# Substitutions in a minibinder against 60S ribosomal protein L27

The target was eukaryotic 60S ribosomal protein L27.

Target sequence: MGKFIKSGKVVLVLNGRYAGKKALIVKNYDEGSTDKQYGHALVAGISRYPLKVTKRMGKKRSAKRSKIKPFVKVINYNHLMPTRYSVDVPLDKQNINKDIFRDPSLKRKALREVKSKFEERYKSGKNKWFFQKLRF

Starting binder sequence: SPEEEAIRRAYRIMSSFLRRVLSPEELRRYPRKLLRLIEIIVEIAPDASEEEMEQWARRLVRIVKRQ

Predicted structure:
């Protein structure tokens, strides 16, 4: 019901290296039997958040502060907290899929696309909540 | 209003939970961070069940303690 993990949903990572970071669901996977012992999702998230930019900043300073360090990871549903937010960043699933973890070259290419798309979206001013670091 | 009631409910649940699982010293040590944790859960998932809020809060408390 209301806690579906779906493509584009924003989640909070609850465990591991990226605990406390936000991510969006790229694709959810049910593997094995219908008992769903391990629901999991491929997520694309933000490891290092961009800094705020203003219209008064010069182009060089604004570009530097808008940089984002992304991550991609497969995470068990039990380590994701779904949020009410969704983000419609267009990520190419031919480039961003589970196969990237078998080949460092593919993973690097996927991260470049995620970084490019996230930075483009951030610079547009949309989805501001996704790009704000949660401070604990 | 229904939204205000959900927010008050979430604060009540989270406050009760934190008092049950944290020592008085821990509660005193992180007052701002714990309030922020409650605000995050309320903002992100105001309609979550009590059980869901407690499960998420338990994991989020670990994040607070690591910082």
């Amino acid at each position: 019901m209301g806690k579906f993990i779906k493509s584009g949903k924003v989640v909070l990572v609850l465990n591991g290296r990226y605990a406390g970071k936000k991510a969006l669901i790229v694709k959810n996977y049910d593997e094995g039997s219908t008992d769903k012992q391990y629901g999991h999702a491929l997520v694309a998230g933000i490891s290092r958040y961009p800094l705020k930019v203003t219209k008064r900043m010069g182009k060089k300073r604004s570009a530097k502060r808008s940089k984002i360090k992304p991550f991609v990871k497969v995470i068990n549903y039990n380590h994701l907290m779904p949020t009410r937010y969704s983000v419609d960043v267009p990520l190419d699933k031919q480039n961003i899929n589970k196969d990237i973890f078998r080949d460092p070259s593919l993973k690097r290419k996927a991260l470049r696309e995620v970084k490019s798309k996230f930075e483009e979206r951030y610079k547009s001013g949309k989805n501001k909540w996704f790009f704000q670091k949660l401070r604990f | 209003s229904p939204e205000e009631e959900a927010i008050r409910r979430a604060y009540r649940i989270m406050s009760s939970f934190l008092r049950r699982v944290l020592s008085p010293e821990e509660l005193r040590r992180y007052p701002r961070k714990l309030l922020r944790l409650i605000e995050i859960i309320v903002e992100i998932a105001p309609d979550a069940s009590e059980e869901e809020m407690e499960q998420w809060a338990r994991r989020l408390v670990r994040i607070v303690k690591r910082q």

All structures and binding effects were computed, not measured, and may be mistaken.

## Binder contacts around target R84 and F136

The binder substitution I44->H was strongly favored by the calculation. Isoleucine had rested against target M81, T83 and W129, with a main-chain hydrogen bond to R84. Histidine kept that packing, added target Y85 and bonded to the R84 backbone through its side chain, while binder E43 formed a salt bridge with R84. A ring able to both pack and hydrogen-bond probably suited this partly polar site. This candidate became the template, the design on which further substitutions were made and judged.

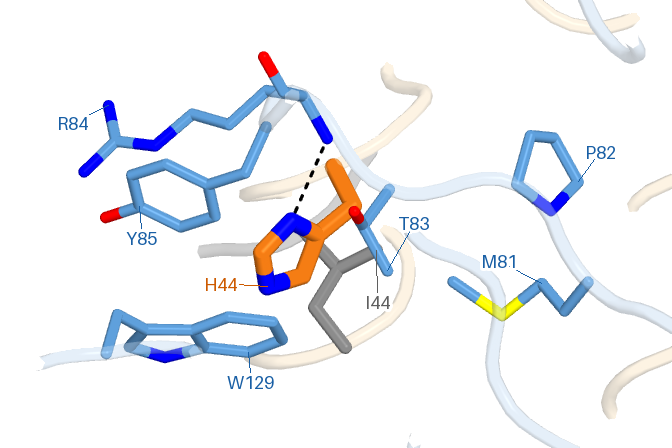
I44->H beside target M81, T83, R84, Y85 and W129, with the old side chain gray, the new one orange and target residues blue. Dashes in these pictures mark polar contacts in a single prediction; only those that persist from model to model count as bonds in the text.

V64->Y was far inferior by the score. Valine had touched target F136, whereas the tyrosine candidate could not be placed reliably, perhaps because the ring lacked room.

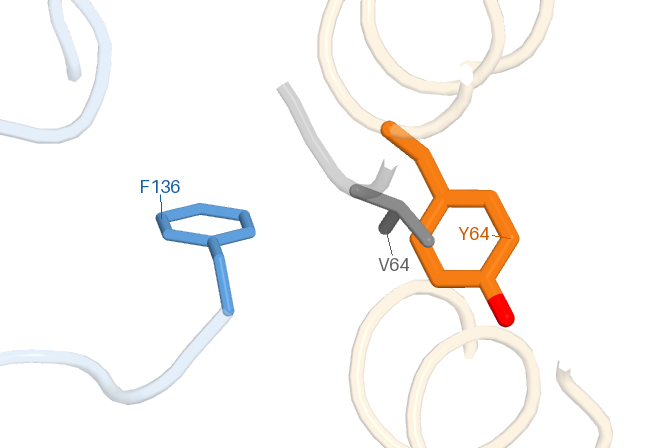
V64->Y beside target F136.

The calculation strongly disfavored L60->A. Leucine had bridged target L14 and F136, and alanine left the binding mode uncertain. The shorter side chain probably removed important hydrophobic packing.

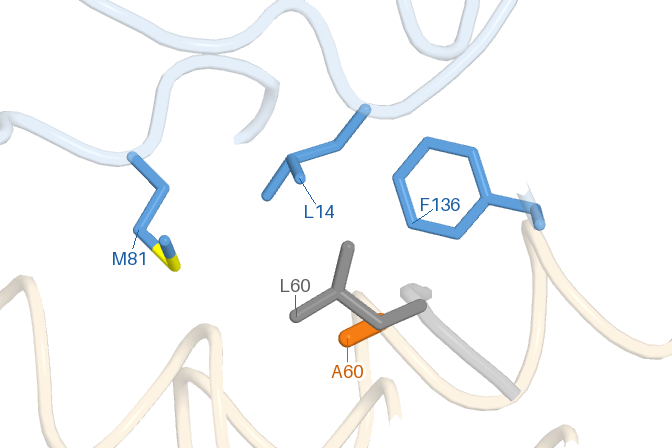
L60->A with target L14, M81 and F136.

H44->A proved far inferior by the score. Alanine still met target T83 and W129 but lost M81 and Y85, and bonded to R84 only between backbones. The salt bridge from binder E43 also disappeared.

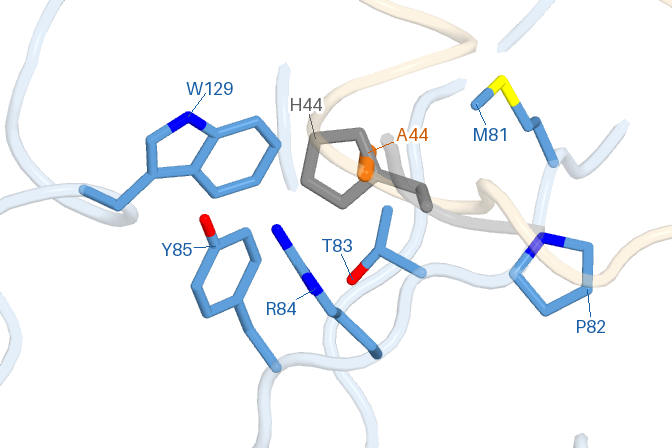
H44->A with target M81, T83, R84, Y85 and W129.

K33->Y was heavily disfavored by the calculation. Lysine had lain against target F136. Although aromatic rings often pair well, tyrosine gave no dependable complex, leaving the cause unclear.

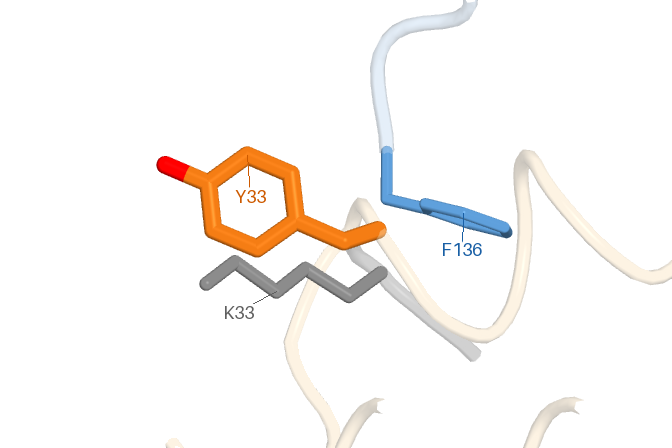
K33->Y near target F136, laid onto the template's pose.

## The binder's fourth helix and the adjoining face

I63->L/R66->K left the score essentially unchanged, and the template was kept. Leucine retained target A19 and F136 but lost L14, while lysine gave up arginine's faint contact with target G16 and A19. This edge appeared to tolerate conservative changes.

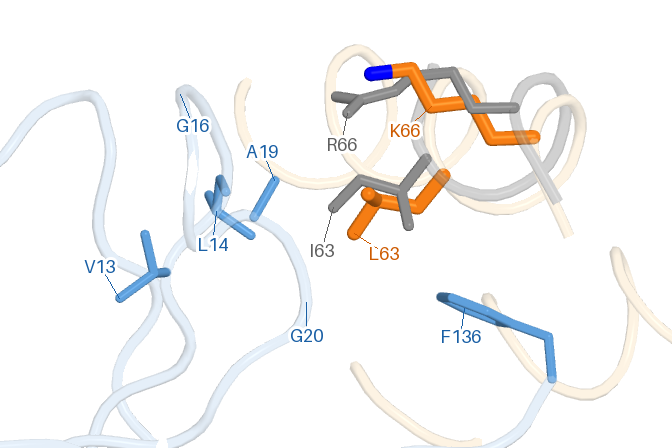
I63->L/R66->K with target L14, G16, A19 and F136.

The candidate R36->P/R59->L was inferior by the score. Proline lost the hydrogen bond to the target R135 backbone and only grazed F136. Leucine kept target L14 but could not replace arginine's bonds to N78 and H79. Proline may also have strained the helix, but neither substitution was tested alone.

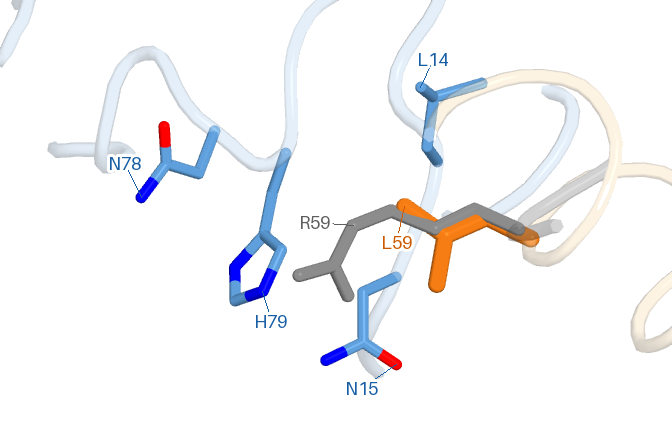
R59->L with target L14, N78 and H79.

The calculation had no clear preference for Q55->R/W56->Y, which was not retained. Arginine, like glutamine, hydrogen-bonded to target N78. Tyrosine lost target P82 but still covered L14 and M81, suggesting that another aromatic ring could serve here.

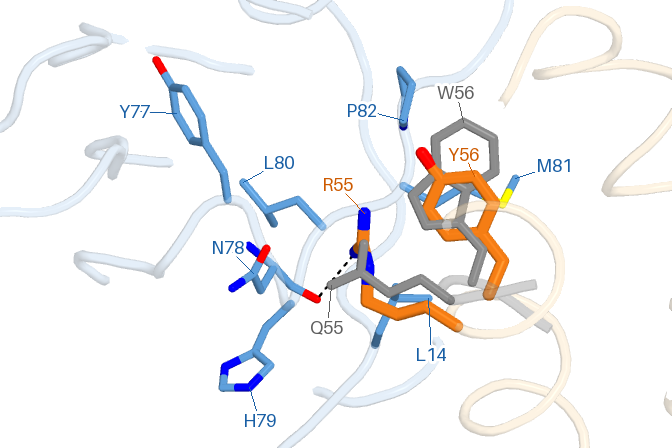
Q55->R/W56->Y with target L14, N78, M81 and P82.

W56->M was far inferior by the score. Tryptophan had covered target L14, M81 and P82, but methionine yielded no trustworthy arrangement. A flexible chain probably could not replace a broad, flat ring.

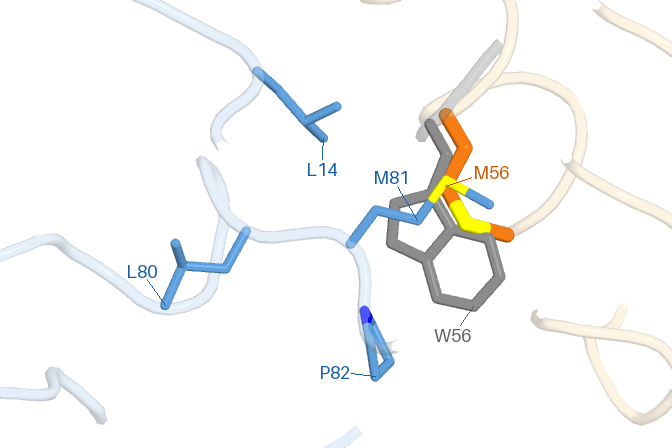
W56->M with target L14, M81 and P82.

H44->I/W56->I was strongly disfavored by the calculation. It removed the rings facing target Y85 and W129 on one side and L14 and P82 on the other, and the binder's placement became uncertain. Each position had already been sensitive alone, so both may have contributed.

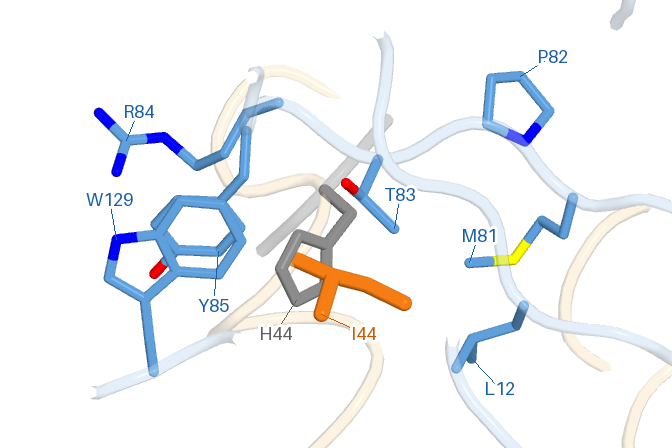
H44->I with target M81, T83, R84, Y85 and W129.

By the score, K33->R/R36->E was far inferior. Arginine at 33 only brushed target F136, and glutamate at 36 left F136 for L134 and R135, keeping a bond to the R135 backbone. Poorer coverage of F136, or an acid near the target's terminal carboxylate, may have been responsible.

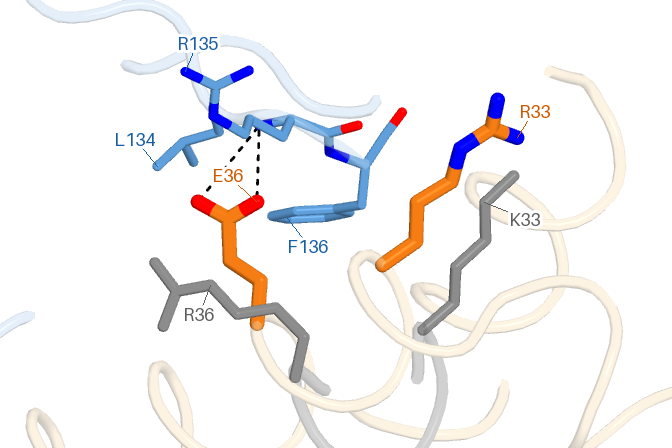
K33->R/R36->E with target L134, R135 and F136.

The calculation favored R59->G, which entered the template. Arginine had contacted target L14 and hydrogen-bonded to N78 and H79, whereas glycine scarcely reached L14. Elsewhere, binder I40 and I41 took over contact with target M81 from binder H44, and binder E52 bonded to the target M1 backbone. Removing the long side chain may have let the helices settle more favorably.

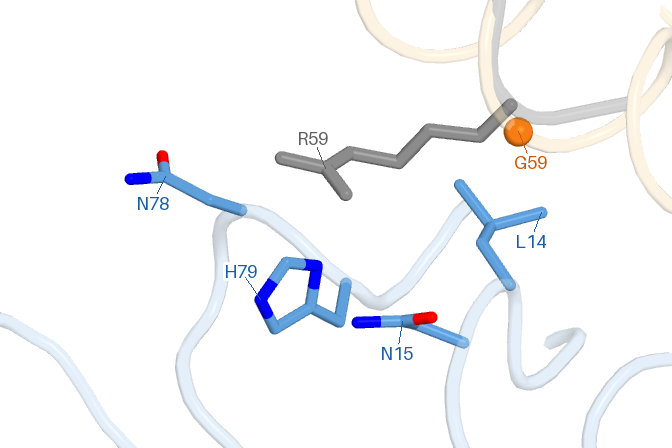
R59->G with target L14, N78 and H79.

## The surface around target M81, L134 and F136

R36->W/H44->Y was far inferior by the score. Tryptophan lay against target R135 and F136, and tyrosine extended to target L134. However, the side-chain hydrogen bonds to the target backbone at R135 and R84 were both lost, and added bulk apparently did not compensate.

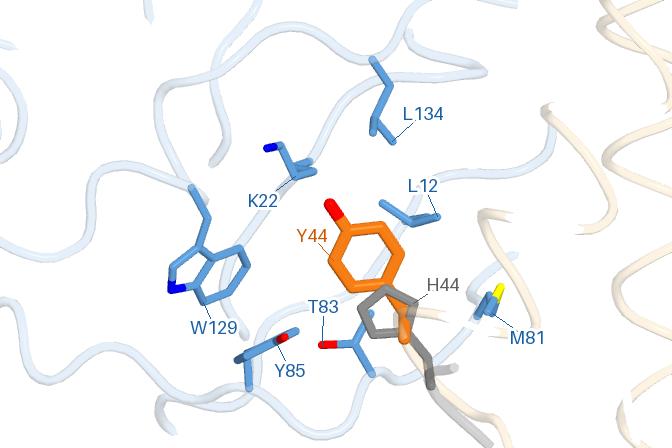
H44->Y with target T83, Y85, W129 and L134.

I40->L scored about level with the template and was not adopted. Leucine kept target L134 and F136 and exchanged M81 for L12, so this hydrophobic patch seemed to accept either shape.

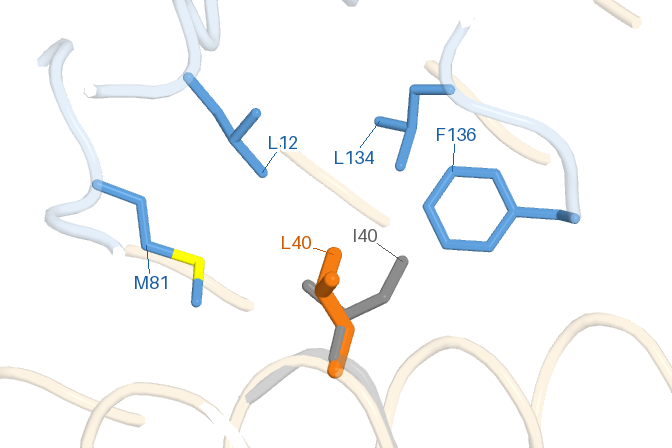
I40->L with target L12, M81, L134 and F136.

L60->Y was heavily disfavored by the calculation. Tyrosine kept target F136 but lost L14, and binder V64 no longer reached F136. Together with the alanine result, this suggested a space sized for a medium aliphatic side chain.

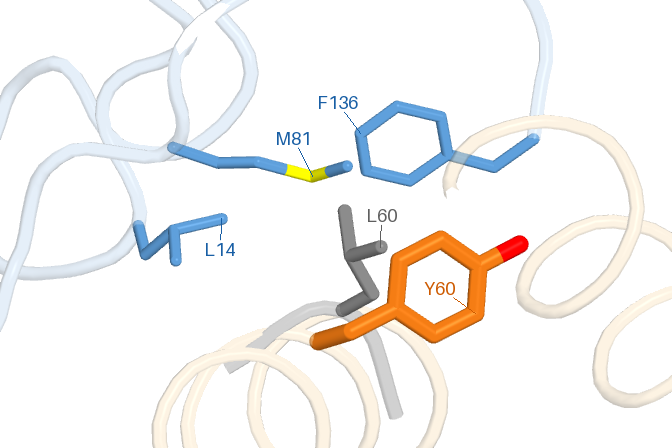
L60->Y with target L14, M81 and F136.

E52->V made little difference to the score, and the template stood. Valine lost glutamate's hydrogen bond to the target M1 backbone, implying that this bond contributed little.

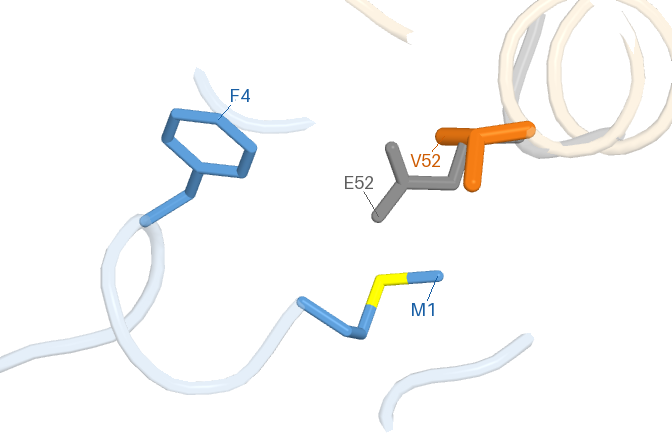
E52->V near target M1 and F4.

The calculation strongly disfavored R36->H/W56->L. Histidine kept target F136 but lost the bond to R135. Leucine touched target M1 and M81 but gave up L14, P82 and tryptophan's bond to the L80 backbone. The two effects could not be separated.

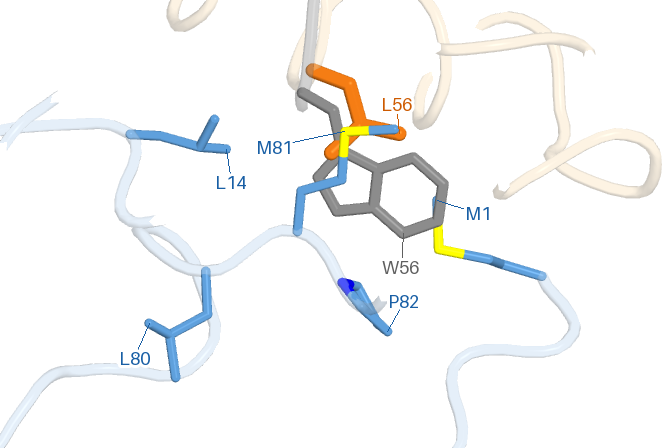
W56->L with target M1, L14, L80, M81 and P82.

I7->K/L37->V was superior by the score, and both substitutions were carried forward. Valine settled against target F136, which leucine had only skimmed, while position 7 made no lasting target contact before or after. Binder A48 also reached target F4, and binder Q55 bonded to the target N78 backbone. Closer packing was a plausible cause, although neither substitution was isolated.

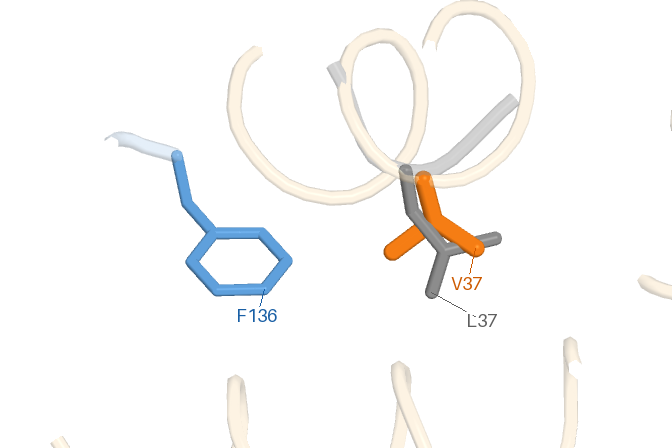
L37->V beside target F136.

H44->L was disfavored by the calculation. Leucine kept target T83, Y85 and W129 but lost M81 and the side-chain bond to R84, and binder K33 and V37 parted from target F136. Hydrophobic packing alone again seemed insufficient at this position.

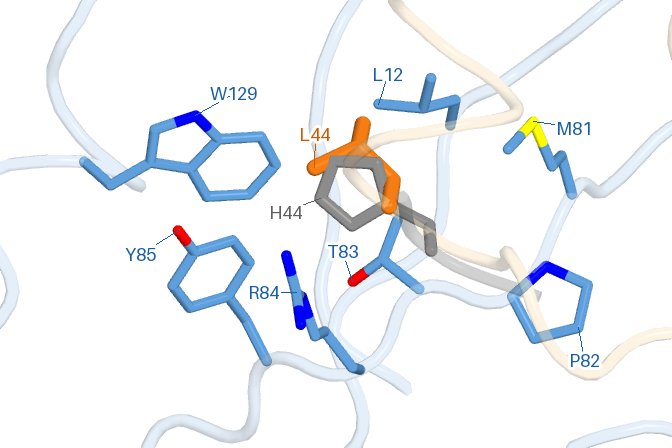
H44->L with target M81, T83, R84, Y85 and W129.

## The whole interface

The best design carried I7->K/L37->V/I44->H/R59->G. It was far superior to the start by the score, and its interface was predicted with confidence.

Final binder sequence: SPEEEAKRRAYRIMSSFLRRVLSPEELRRYPRKLLRVIEIIVEHAPDASEEEMEQWARGLVRIVKRQ

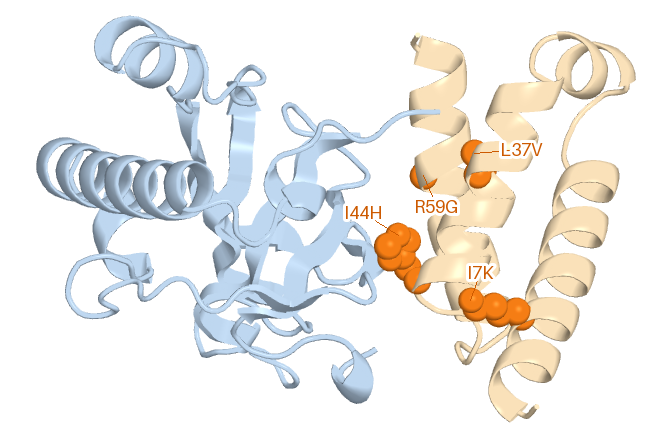
The final complex, with the target pale blue, the binder pale orange and side chains that differ from the start as orange spheres.

The predictions favored a binder with histidine at 44, packing against target M81, T83, Y85 and W129 while hydrogen-bonding to the R84 backbone, with binder E43 supplying a salt bridge. They also favored an aromatic ring at binder position 56 over target L14 and M81, and leucine at 60 between target L14 and F136. Target F136 was best enclosed by aliphatic side chains at binder positions 37, 40, 63 and 64, flanked by binder K33 and R36, the latter bonding to the target R135 backbone. Glycine was preferred to arginine at binder position 59, while positions 40, 52, 55, 63 and 66 tolerated the changes tried.

Predicted binding suffered when the binder lost H44, carried a nonaromatic residue at 56, shrank to alanine at 60, or placed tyrosine at 33, 60 or 64. Every candidate that replaced binder R36 was also disfavored, although each contained a second substitution.